# Antibody mutations against a molybdopterin synthase sulfur carrier subunit

Target, the molybdopterin synthase sulfur carrier subunit from Actinomycetes: MAAPAVTVRYFAGARAAAGVDTETRTAGTLAELVEQVVAAHGERLERVLTACSFLVDGTQTRDRSLKLQPGVVVDVLPPFAGG

Starting antibody Fv: VH: QVQLPESGPRLVKPSETLSLTCSVSGESISGSNLQWTWIRQHPGKGLEWIGNIEPDEPPKYSPSLKTRLTISIDTSKNQFYLRLNSATAADTAVYYCARIRLIPNYETNSVEYDAVWGQGTTVTVSS VL: DIVMTQSPLSLPVTPGEPASISCRSSQSLEDEFGGTYLDWYLQKPGQSPQLLIYLVSNRASGVPDRFSGSGSGTYFTLKISRVEAEDVGVYYCMQSTQIPPTFGQGTKVEIK

Predicted complex (target, then binder):
Amino acid sequence: MAAPAVTVRYFAGARAAAGVDTETRTAGTLAELVEQVVAAHGERLERVLTACSFLVDGTQTRDRSLKLQPGVVVDVLPPFAGG
Amino acid sequence: QVQLPESGPRLVKPSETLSLTCSVSGESISGSNLQWTWIRQHPGKGLEWIGNIEPDEPPKYSPSLKTRLTISIDTSKNQFYLRLNSATAADTAVYYCARIRLIPNYETNSVEYDAVWGQGTTVTVSS
Amino acid sequence: DIVMTQSPLSLPVTPGEPASISCRSSQSLEDEFGGTYLDWYLQKPGQSPQLLIYLVSNRASGVPDRFSGSGSGTYFTLKISRVEAEDVGVYYCMQSTQIPPTFGQGTKVEIK
């Protein structure tokens, strides 16, 4: 089955590590999305993502198995403190 | 408007437990992008971070206090708590709760911080 | 723990004149991801602290543009371009790059 198109927006340190502000990916779950962006942007983003929080259409989630609906926006936000 | 009144006993005897409540009004304690913090200010001295908690996360504690310290959240009461066991005179301070909200700026892909502090409550540890 | 050292500790000012407060950290406040977690707080007499500047140079909501922050690495500065009577109080820098977050000793700003 075709995975849905989703938008990823990177903030602060995640933006610096990804090298882009926003991109579109096709991923069925948050875990698949994370795998894709790490593969595309490298080890620095992988490390940053361990400290980041994720908003899926504005709602914070820690569940990487979460299914992503077509057209959702995933925001990648920095932690409150360094990390 | 968000308000964070602190409450609890103002006098605590040495070796007893210091217990404080931060009552959150004007927003939900379990919202996204929120950090709930305890800070104290010793008489005539500067500020000391105690610890914080984010919804659905384990708390983080100051290393110097962590063996005596518990921070917890009760979402049904919209409150979070400080519990500091084995109080000594060194724990005498004004105790503040605070909330940091992280606000994404979608035009610049940066974050903004919004901070609210409680009024503070004085706790004295004395015989 | 990262030690934060403020200078001066007491700063008498004349209204209308500029003021500057420095804050030095015992180690770099830049994290491995390029973030620098240095904030400034003001505690006015009889009040709780209020956030002035976050992430080195960003003014918190409602903070007048006469306040500015700058710096990098281990050295940071808060400037008030023209001090007003309402600016009196104790100014604190704070790092939150590492746990525990730590505060400077404070700088008491008062009208001379």

The site took in a stretch of the target from R9 to R15 with nearby D21, the helical residues R44, R47 and V48, a strand and loop from S53 to R62, and the C-terminal run from D75 to G83. In the starting design, CDR-H3 lay across F11, L77 and P78, while CDR-H1 and CDR-H2 met L55, Q60 and R62. Several VH side chains surrounded F80, and VL reached R47, V48, A81 and G82.

All structures were computed, and every gain, loss or preservation of binding was a prediction, not a measurement. Antibody residues are marked VH or VL and numbered sequentially along each chain, not by an antibody numbering scheme; unmarked residues belong to the target. Each step was compared with the parent sequence, meaning the best design up to that point.

## Around F80 and R47

Step 1 made VH I100V, and predicted affinity for the target was about unchanged. This CDR-H3 residue rested against F80 as either isoleucine or valine, so the extra carbon of isoleucine seemed dispensable. VH K60 also picked up packing and a backbone hydrogen bond at G83, without evident benefit. The parent sequence kept isoleucine.

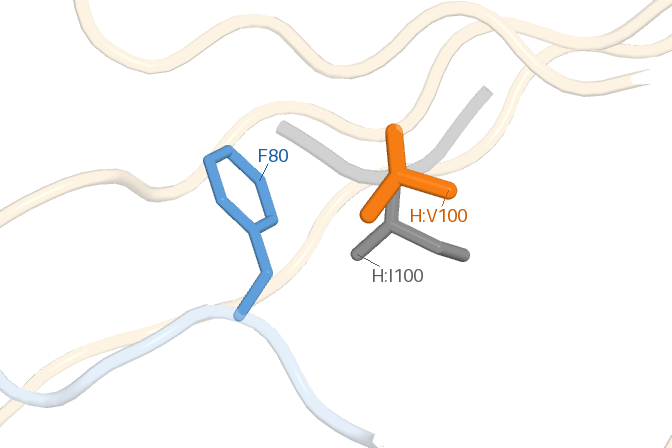
VH I100V beside target F80, with the old side chain in gray, the new one in orange and the target in blue. These views use one predicted model apiece and draw its polar contacts as dashes; the text goes by what most predictions agree on, which may be fewer bonds.

Step 2 introduced VL E32Y, which, per the model, probably left recognition of the target intact. The CDR-L1 glutamate had no stable contact, whereas tyrosine lay against R47 and hydrogen-bonded to it. A salt bridge also appeared between VH E54 and R62. Aromatic rings pair well with arginine, but these additions brought no clear advantage, and the mutation was not kept.

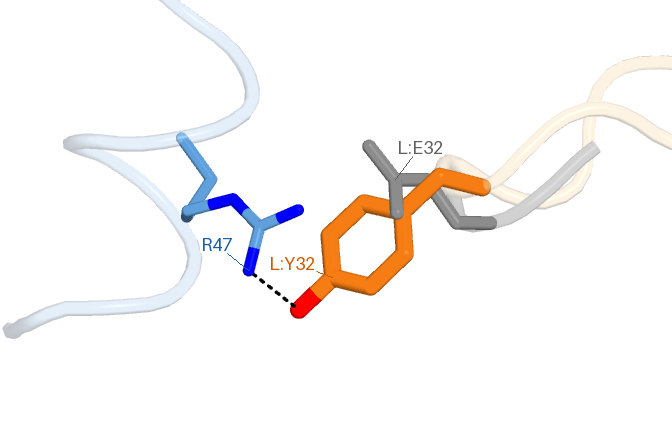
VL E32Y with target R47.

In step 3, carrying VH R101N, the antibody was expected to attach with about equal firmness. Both arginine and asparagine only grazed F80, suggesting that the length and charge of this CDR-H3 side chain mattered little. The VH E54 salt bridge to R62 appeared again. The parent sequence stayed as it was.

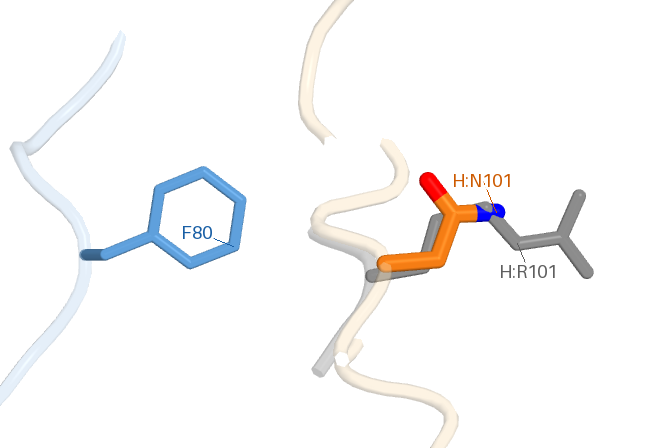
VH R101N near target F80.

## The G58–Q60 loop and the C-terminal tail

Step 4 tested VH S32Y, which made no appreciable difference to predicted binding. The CDR-H1 serine had hydrogen-bonded to the backbone of Q60. Tyrosine bonded to the backbone of G58 instead and covered L55, G58 and Q60, while neighboring VH N33 lost its packing on L55. The ring appeared to trade one set of contacts for another, and serine was retained.

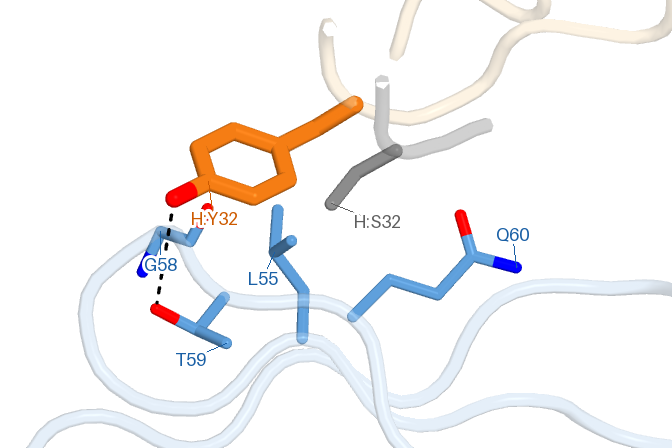
VH S32Y with target L55, G58, T59 and Q60.

For the step 5 variant, VH S32N with VL S96I, modelled binding improved. Asparagine hydrogen-bonded to the backbone at both G58 and Q60 and packed against L55 and Q60; its short amide plausibly suited the exposed peptide groups of this loop. VH N33 left L55 but gained a side-chain hydrogen bond to Q60.

In CDR-L3, VL I96 preserved the backbone-to-backbone hydrogen bond with G82 and added nonpolar contact with A81. Either mutation could have supplied the gain, since neither was tested alone. The double mutant became the parent sequence.

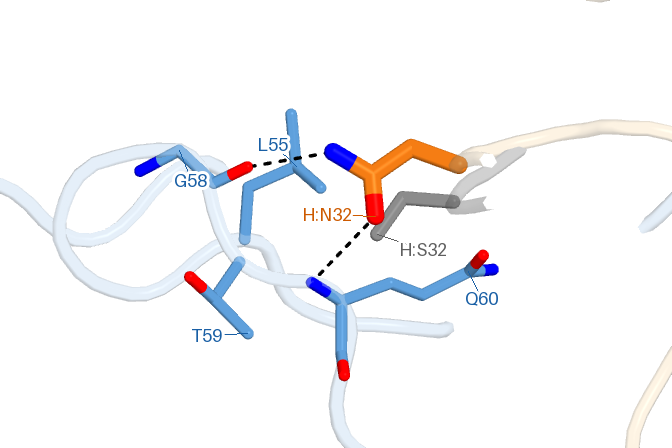
VH S32N with target L55, G58, T59 and Q60.

## CDR-H3 and CDR-L1 along the site

Step 6 made VH S110G, and computed affinity stayed about level. Serine had only brushed F11, A12 and R15, and glycine did the same. Adjacent VH N109 lost its hydrogen bond to the D21 backbone, apparently at little cost. The mutation was not carried forward.

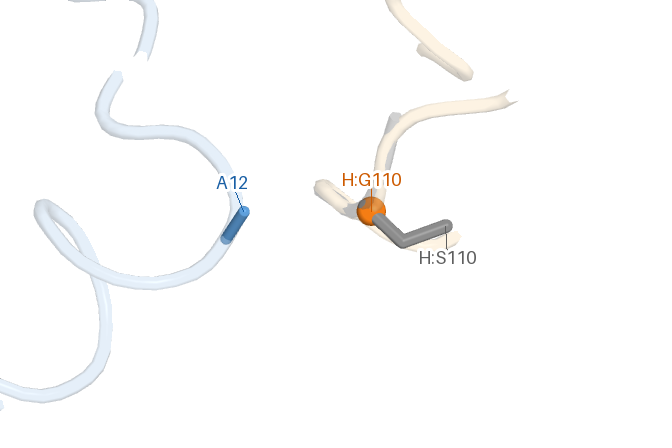
VH S110G near target A12.

Step 7 introduced VL E32Q, which the model suggested left recognition much as before. In the current parent sequence, the glutamate formed a salt bridge with R47; neutral glutamine made no lasting contact. Together with the tyrosine result, this implied that pairing with R47 from here was optional, perhaps because water competes well for exposed charges. Glutamate stayed.

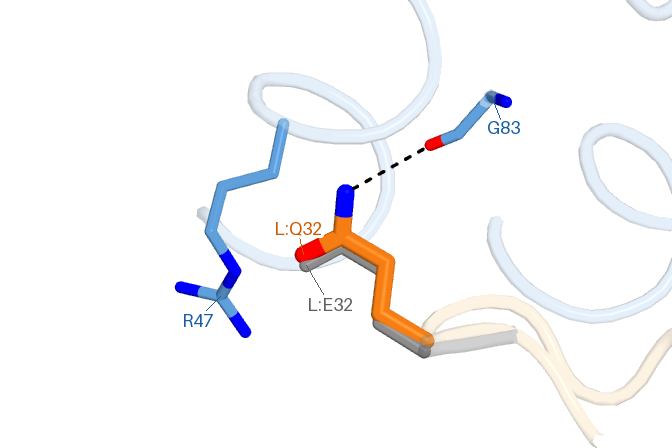
VL E32Q with target R47 and G83.

With VH T108I in step 8, the antibody was predicted to attach far less firmly. Threonine had hydrogen-bonded to R15 through its own backbone, while isoleucine scarcely reached that residue. Because the lost bond was a main-chain one, the larger, nonpolar side chain may have acted by altering how CDR-H3 sat.

Changes elsewhere fit that reading: VH N32 lost L55, VH N33 lost its side-chain bond to Q60, and VH E54 left F80. New contacts from VH N32 to T59, VH N109 to D21 and VH V111 to F11 did not compensate. The mutation was dropped.

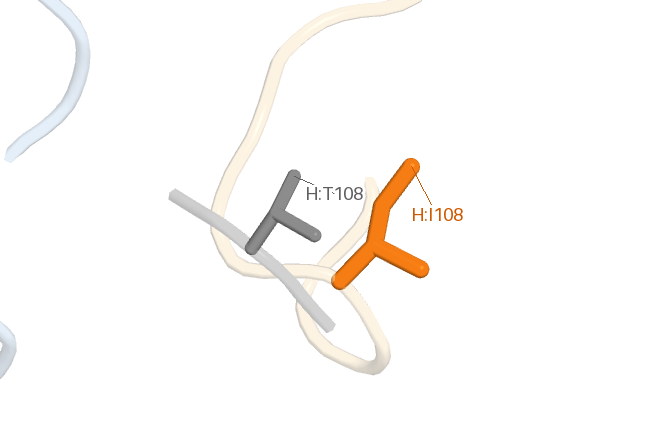
VH T108I, with no target residue close enough to be drawn.

Step 9 combined VH N105D and VH Y106L, and the pair hurt predicted binding severely. VH position 105 was marginal to F11 as either asparagine or aspartate. The tyrosine, however, had packed against R9, F11 and D75 and hydrogen-bonded to D75. Leucine still met R9 and F11 but, being shorter and lacking a hydroxyl, lost D75 entirely.

The same VH N32, N33 and E54 contacts disappeared as in step 8, although others formed, including VH N33 against L55. Losing D75 was a plausible cause, but the added negative charge could also have contributed. Neither mutation was kept.

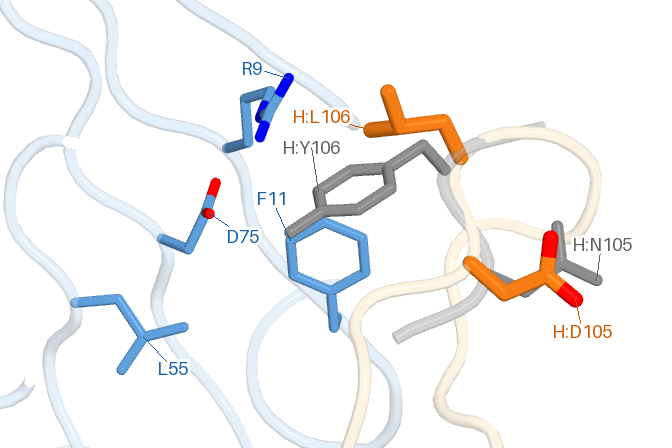
VH Y106L and VH N105D with target R9, F11, L55 and D75.

For VL Y37F in step 10, modelled binding persisted essentially unchanged. Both rings packed against A81, so this CDR-L1 position seemed to have no need for the hydroxyl. The parent sequence retained tyrosine.

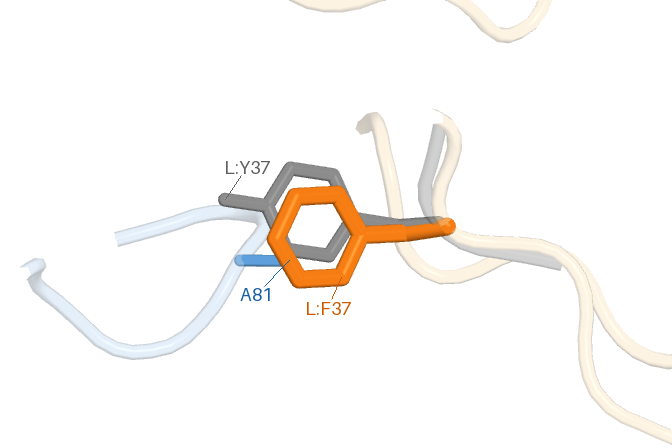
VL Y37F beside target A81.

Step 11 paired VH G31E with VH Y106N, and predicted affinity fell sharply. In the parent sequence, the CDR-H1 glycine lay at the fringe of Q60, and the tyrosine spanned R9, F11 and D75. The variant could not be placed reliably on the target, so there were no new contacts to interpret, and the loss could not be divided between the mutations. The pair was discarded.

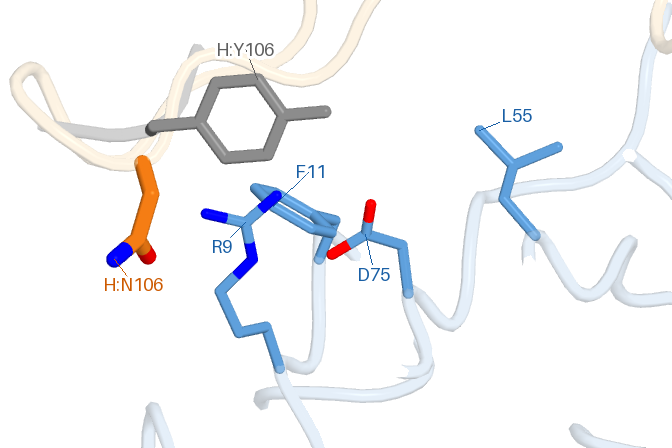
VH Y106N with target R9, F11, L55 and D75.

Step 12 tested VH Y106N alone, and per the model it greatly impaired recognition. Asparagine hydrogen-bonded to R9 but gave up all of the ring's packing and the bond to D75. VH T108 also lost its backbone bond to R15, and the VH N32–L55 and VH N33–Q60 contacts went, while VH N32 gained T59 and VH P104 gained L55.

This mutation was therefore damaging by itself, leaving the effect of VH G31E unknown. Tyrosine probably fit because it offered both a broad surface for R9 and F11 and a hydrogen-bond donor long enough to reach D75. It remained in the parent sequence.

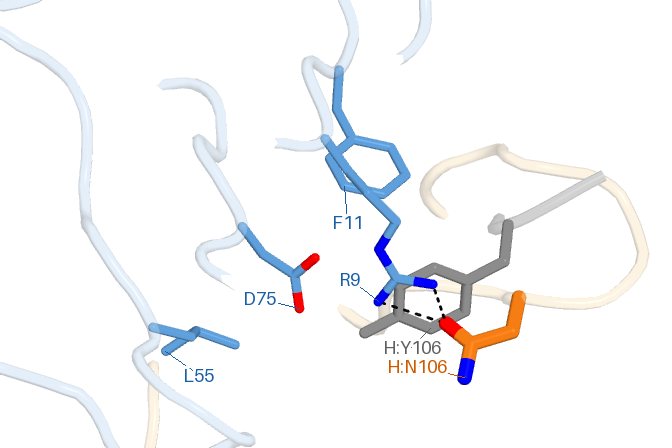
The single mutation VH Y106N with target R9, F11, L55 and D75.

## The L77–F80 surface and its surroundings

Carrying VH L102I and VL T97F in step 13, the antibody was expected to hold the target about as firmly as before. In CDR-H3, leucine had contacted P78 and F80, whereas isoleucine, branched nearer the backbone, kept only F80. VL position 97 in CDR-L3 hardly met G82 with either side chain.

Elsewhere, VL Y37 and VL I96 lost A81, while VL F33 gained A17 and R44 and VH N33 hydrogen-bonded to S53. These shifts may have offset one another. Neither mutation was carried forward.

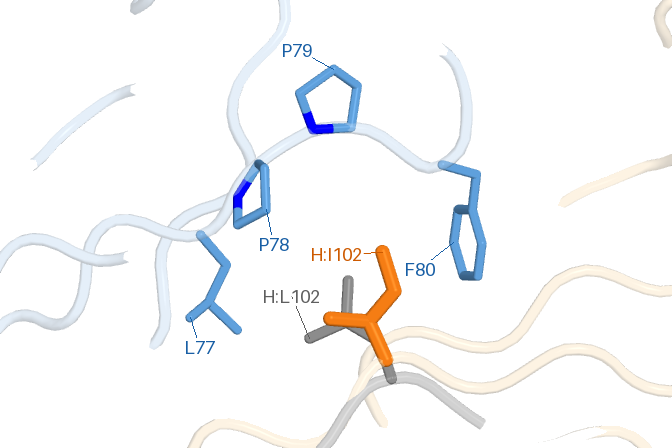
VH L102I with target L77, P78, P79 and F80.

Step 14 made VH L102M, which helped predicted binding. Methionine preserved leucine's contacts with P78 and F80 and extended to L77. Its longer, flexible, unbranched side chain probably followed this nonpolar surface better than either branched residue had. The variant became the parent sequence.

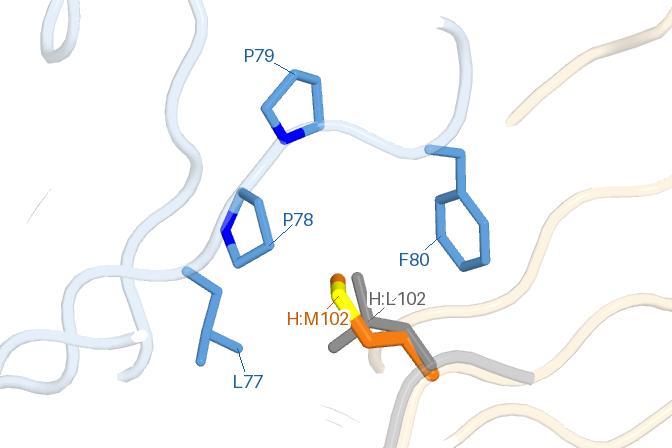
VH L102M with target L77, P78, P79 and F80.

For VH L34Y in step 15, modelled binding deteriorated greatly. The CDR-H1 leucine had made only glancing contact with F80, and tyrosine had no persistent target contact, so the direct interactions did not explain the loss.

The bulky ring may instead have disturbed the loop: VH N32 stopped packing against L55 and Q60, and VH E54 moved off F80. New contacts from VH N33 and VH P104 to L55, and from VH E54 to Q60, did not make up for it. Leucine was retained.

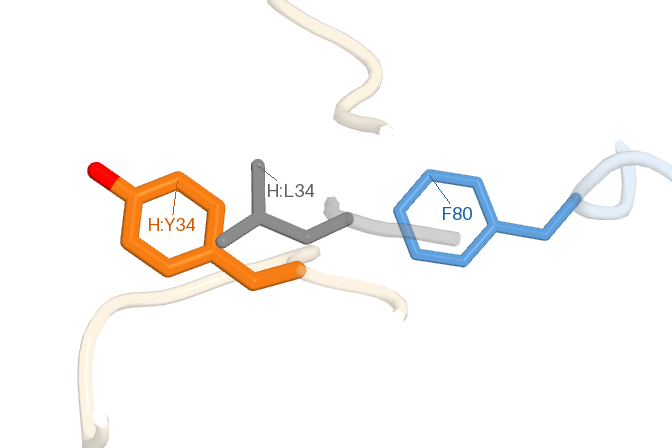
VH L34Y near target F80.

Step 16 introduced VL I99V, after which computed affinity was about the same. The CDR-L3 isoleucine had no consistent contact in that parent sequence, while valine packed against G82. Touching a glycine buries little surface, which may explain the lack of benefit. The mutation was not adopted.

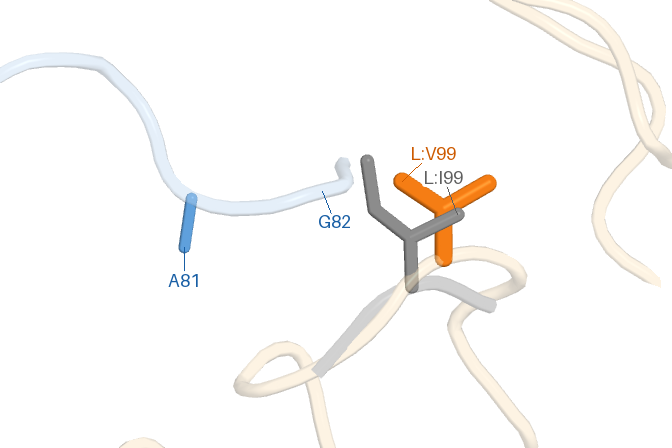
VL I99V with target A81 and G82.

Step 17 made VH N33L, which the model indicated probably enhanced recognition. By this point the asparagine's only steady contact was a hydrogen bond from its backbone to Q60. Leucine kept that bond and packed against L55 and L77, and VH V111 gained contact with A12. A nonpolar side chain likely suited the two target leucines better than an amide, which is costly to strip of water. This variant became the parent sequence.

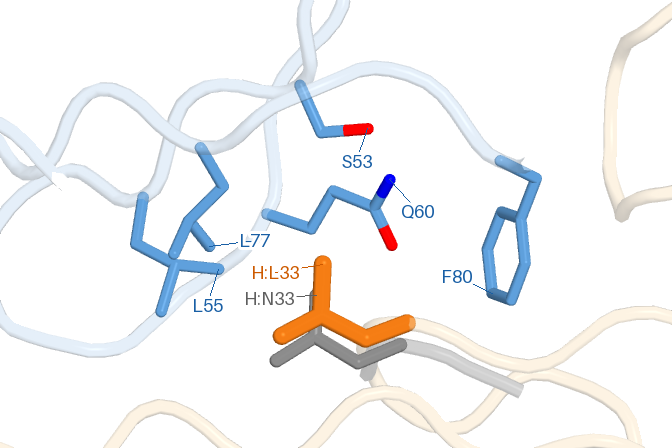
VH N33L with target S53, L55, Q60, L77 and F80.

In step 18, with VH S110G on the updated parent sequence, the antibody was predicted to attach with similar firmness. Serine and glycine both sat at the edge of F11 and A12. As in step 6, the serine side chain appeared to contribute little, and the parent sequence was left unchanged.

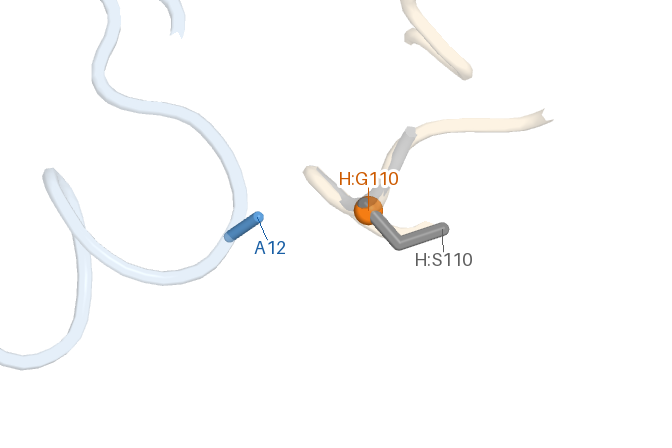
VH S110G on the updated parent sequence, near target A12.

## What the target wants from a binder

The best design came from step 17 and carried VH S32N, VH N33L, VH L102M and VL S96I. It had a confidently modelled interface and was predicted to bind far better than the starting antibody.

Best design: VH: QVQLPESGPRLVKPSETLSLTCSVSGESISGNLLQWTWIRQHPGKGLEWIGNIEPDEPPKYSPSLKTRLTISIDTSKNQFYLRLNSATAADTAVYYCARIRMIPNYETNSVEYDAVWGQGTTVTVSS VL: DIVMTQSPLSLPVTPGEPASISCRSSQSLEDEFGGTYLDWYLQKPGQSPQLLIYLVSNRASGVPDRFSGSGSGTYFTLKISRVEAEDVGVYYCMQITQIPPTFGQGTKVEIK

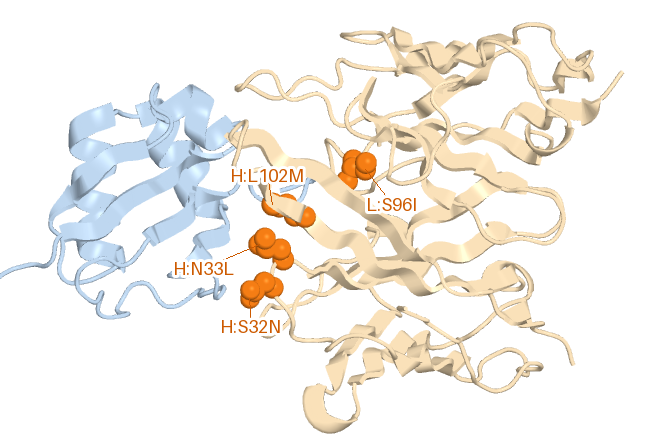
The whole final complex, with the target in pale blue, the antibody in pale orange and side chains that differ from the start as orange spheres.

The predictions favored nonpolar coverage of L55, L77, P78 and F80, with leucine at VH 33 and a long, flexible methionine at VH 102. VH P104 and VH V111 extended that coverage to F11 and A12, and either isoleucine or valine served at VH 100. Asparagine at VH 32, bonding to the G58–Q60 backbone, and isoleucine at VL 96, against A81, were favored as a pair.

In CDR-H3, the predictions favored tyrosine at VH 106 to span R9, F11 and D75, and threonine over isoleucine at VH 108 near R15. VH N109 bonded to the Y10 and A12 backbone, and VH E54 and VH E57 formed salt bridges with R62, although these positions were never mutated.

The changes to avoid, by the same predictions, were replacing the VH 106 ring with a smaller side chain and adding bulk at VH 34 or VH 108, where a mutation that scarcely met the target was accompanied by distant contact losses. The substitutions tried at VH 101, VH 110, VL 32, VL 37 and VL 99 were tolerated, but extra contacts at R47 or G82 brought no clear predicted gain.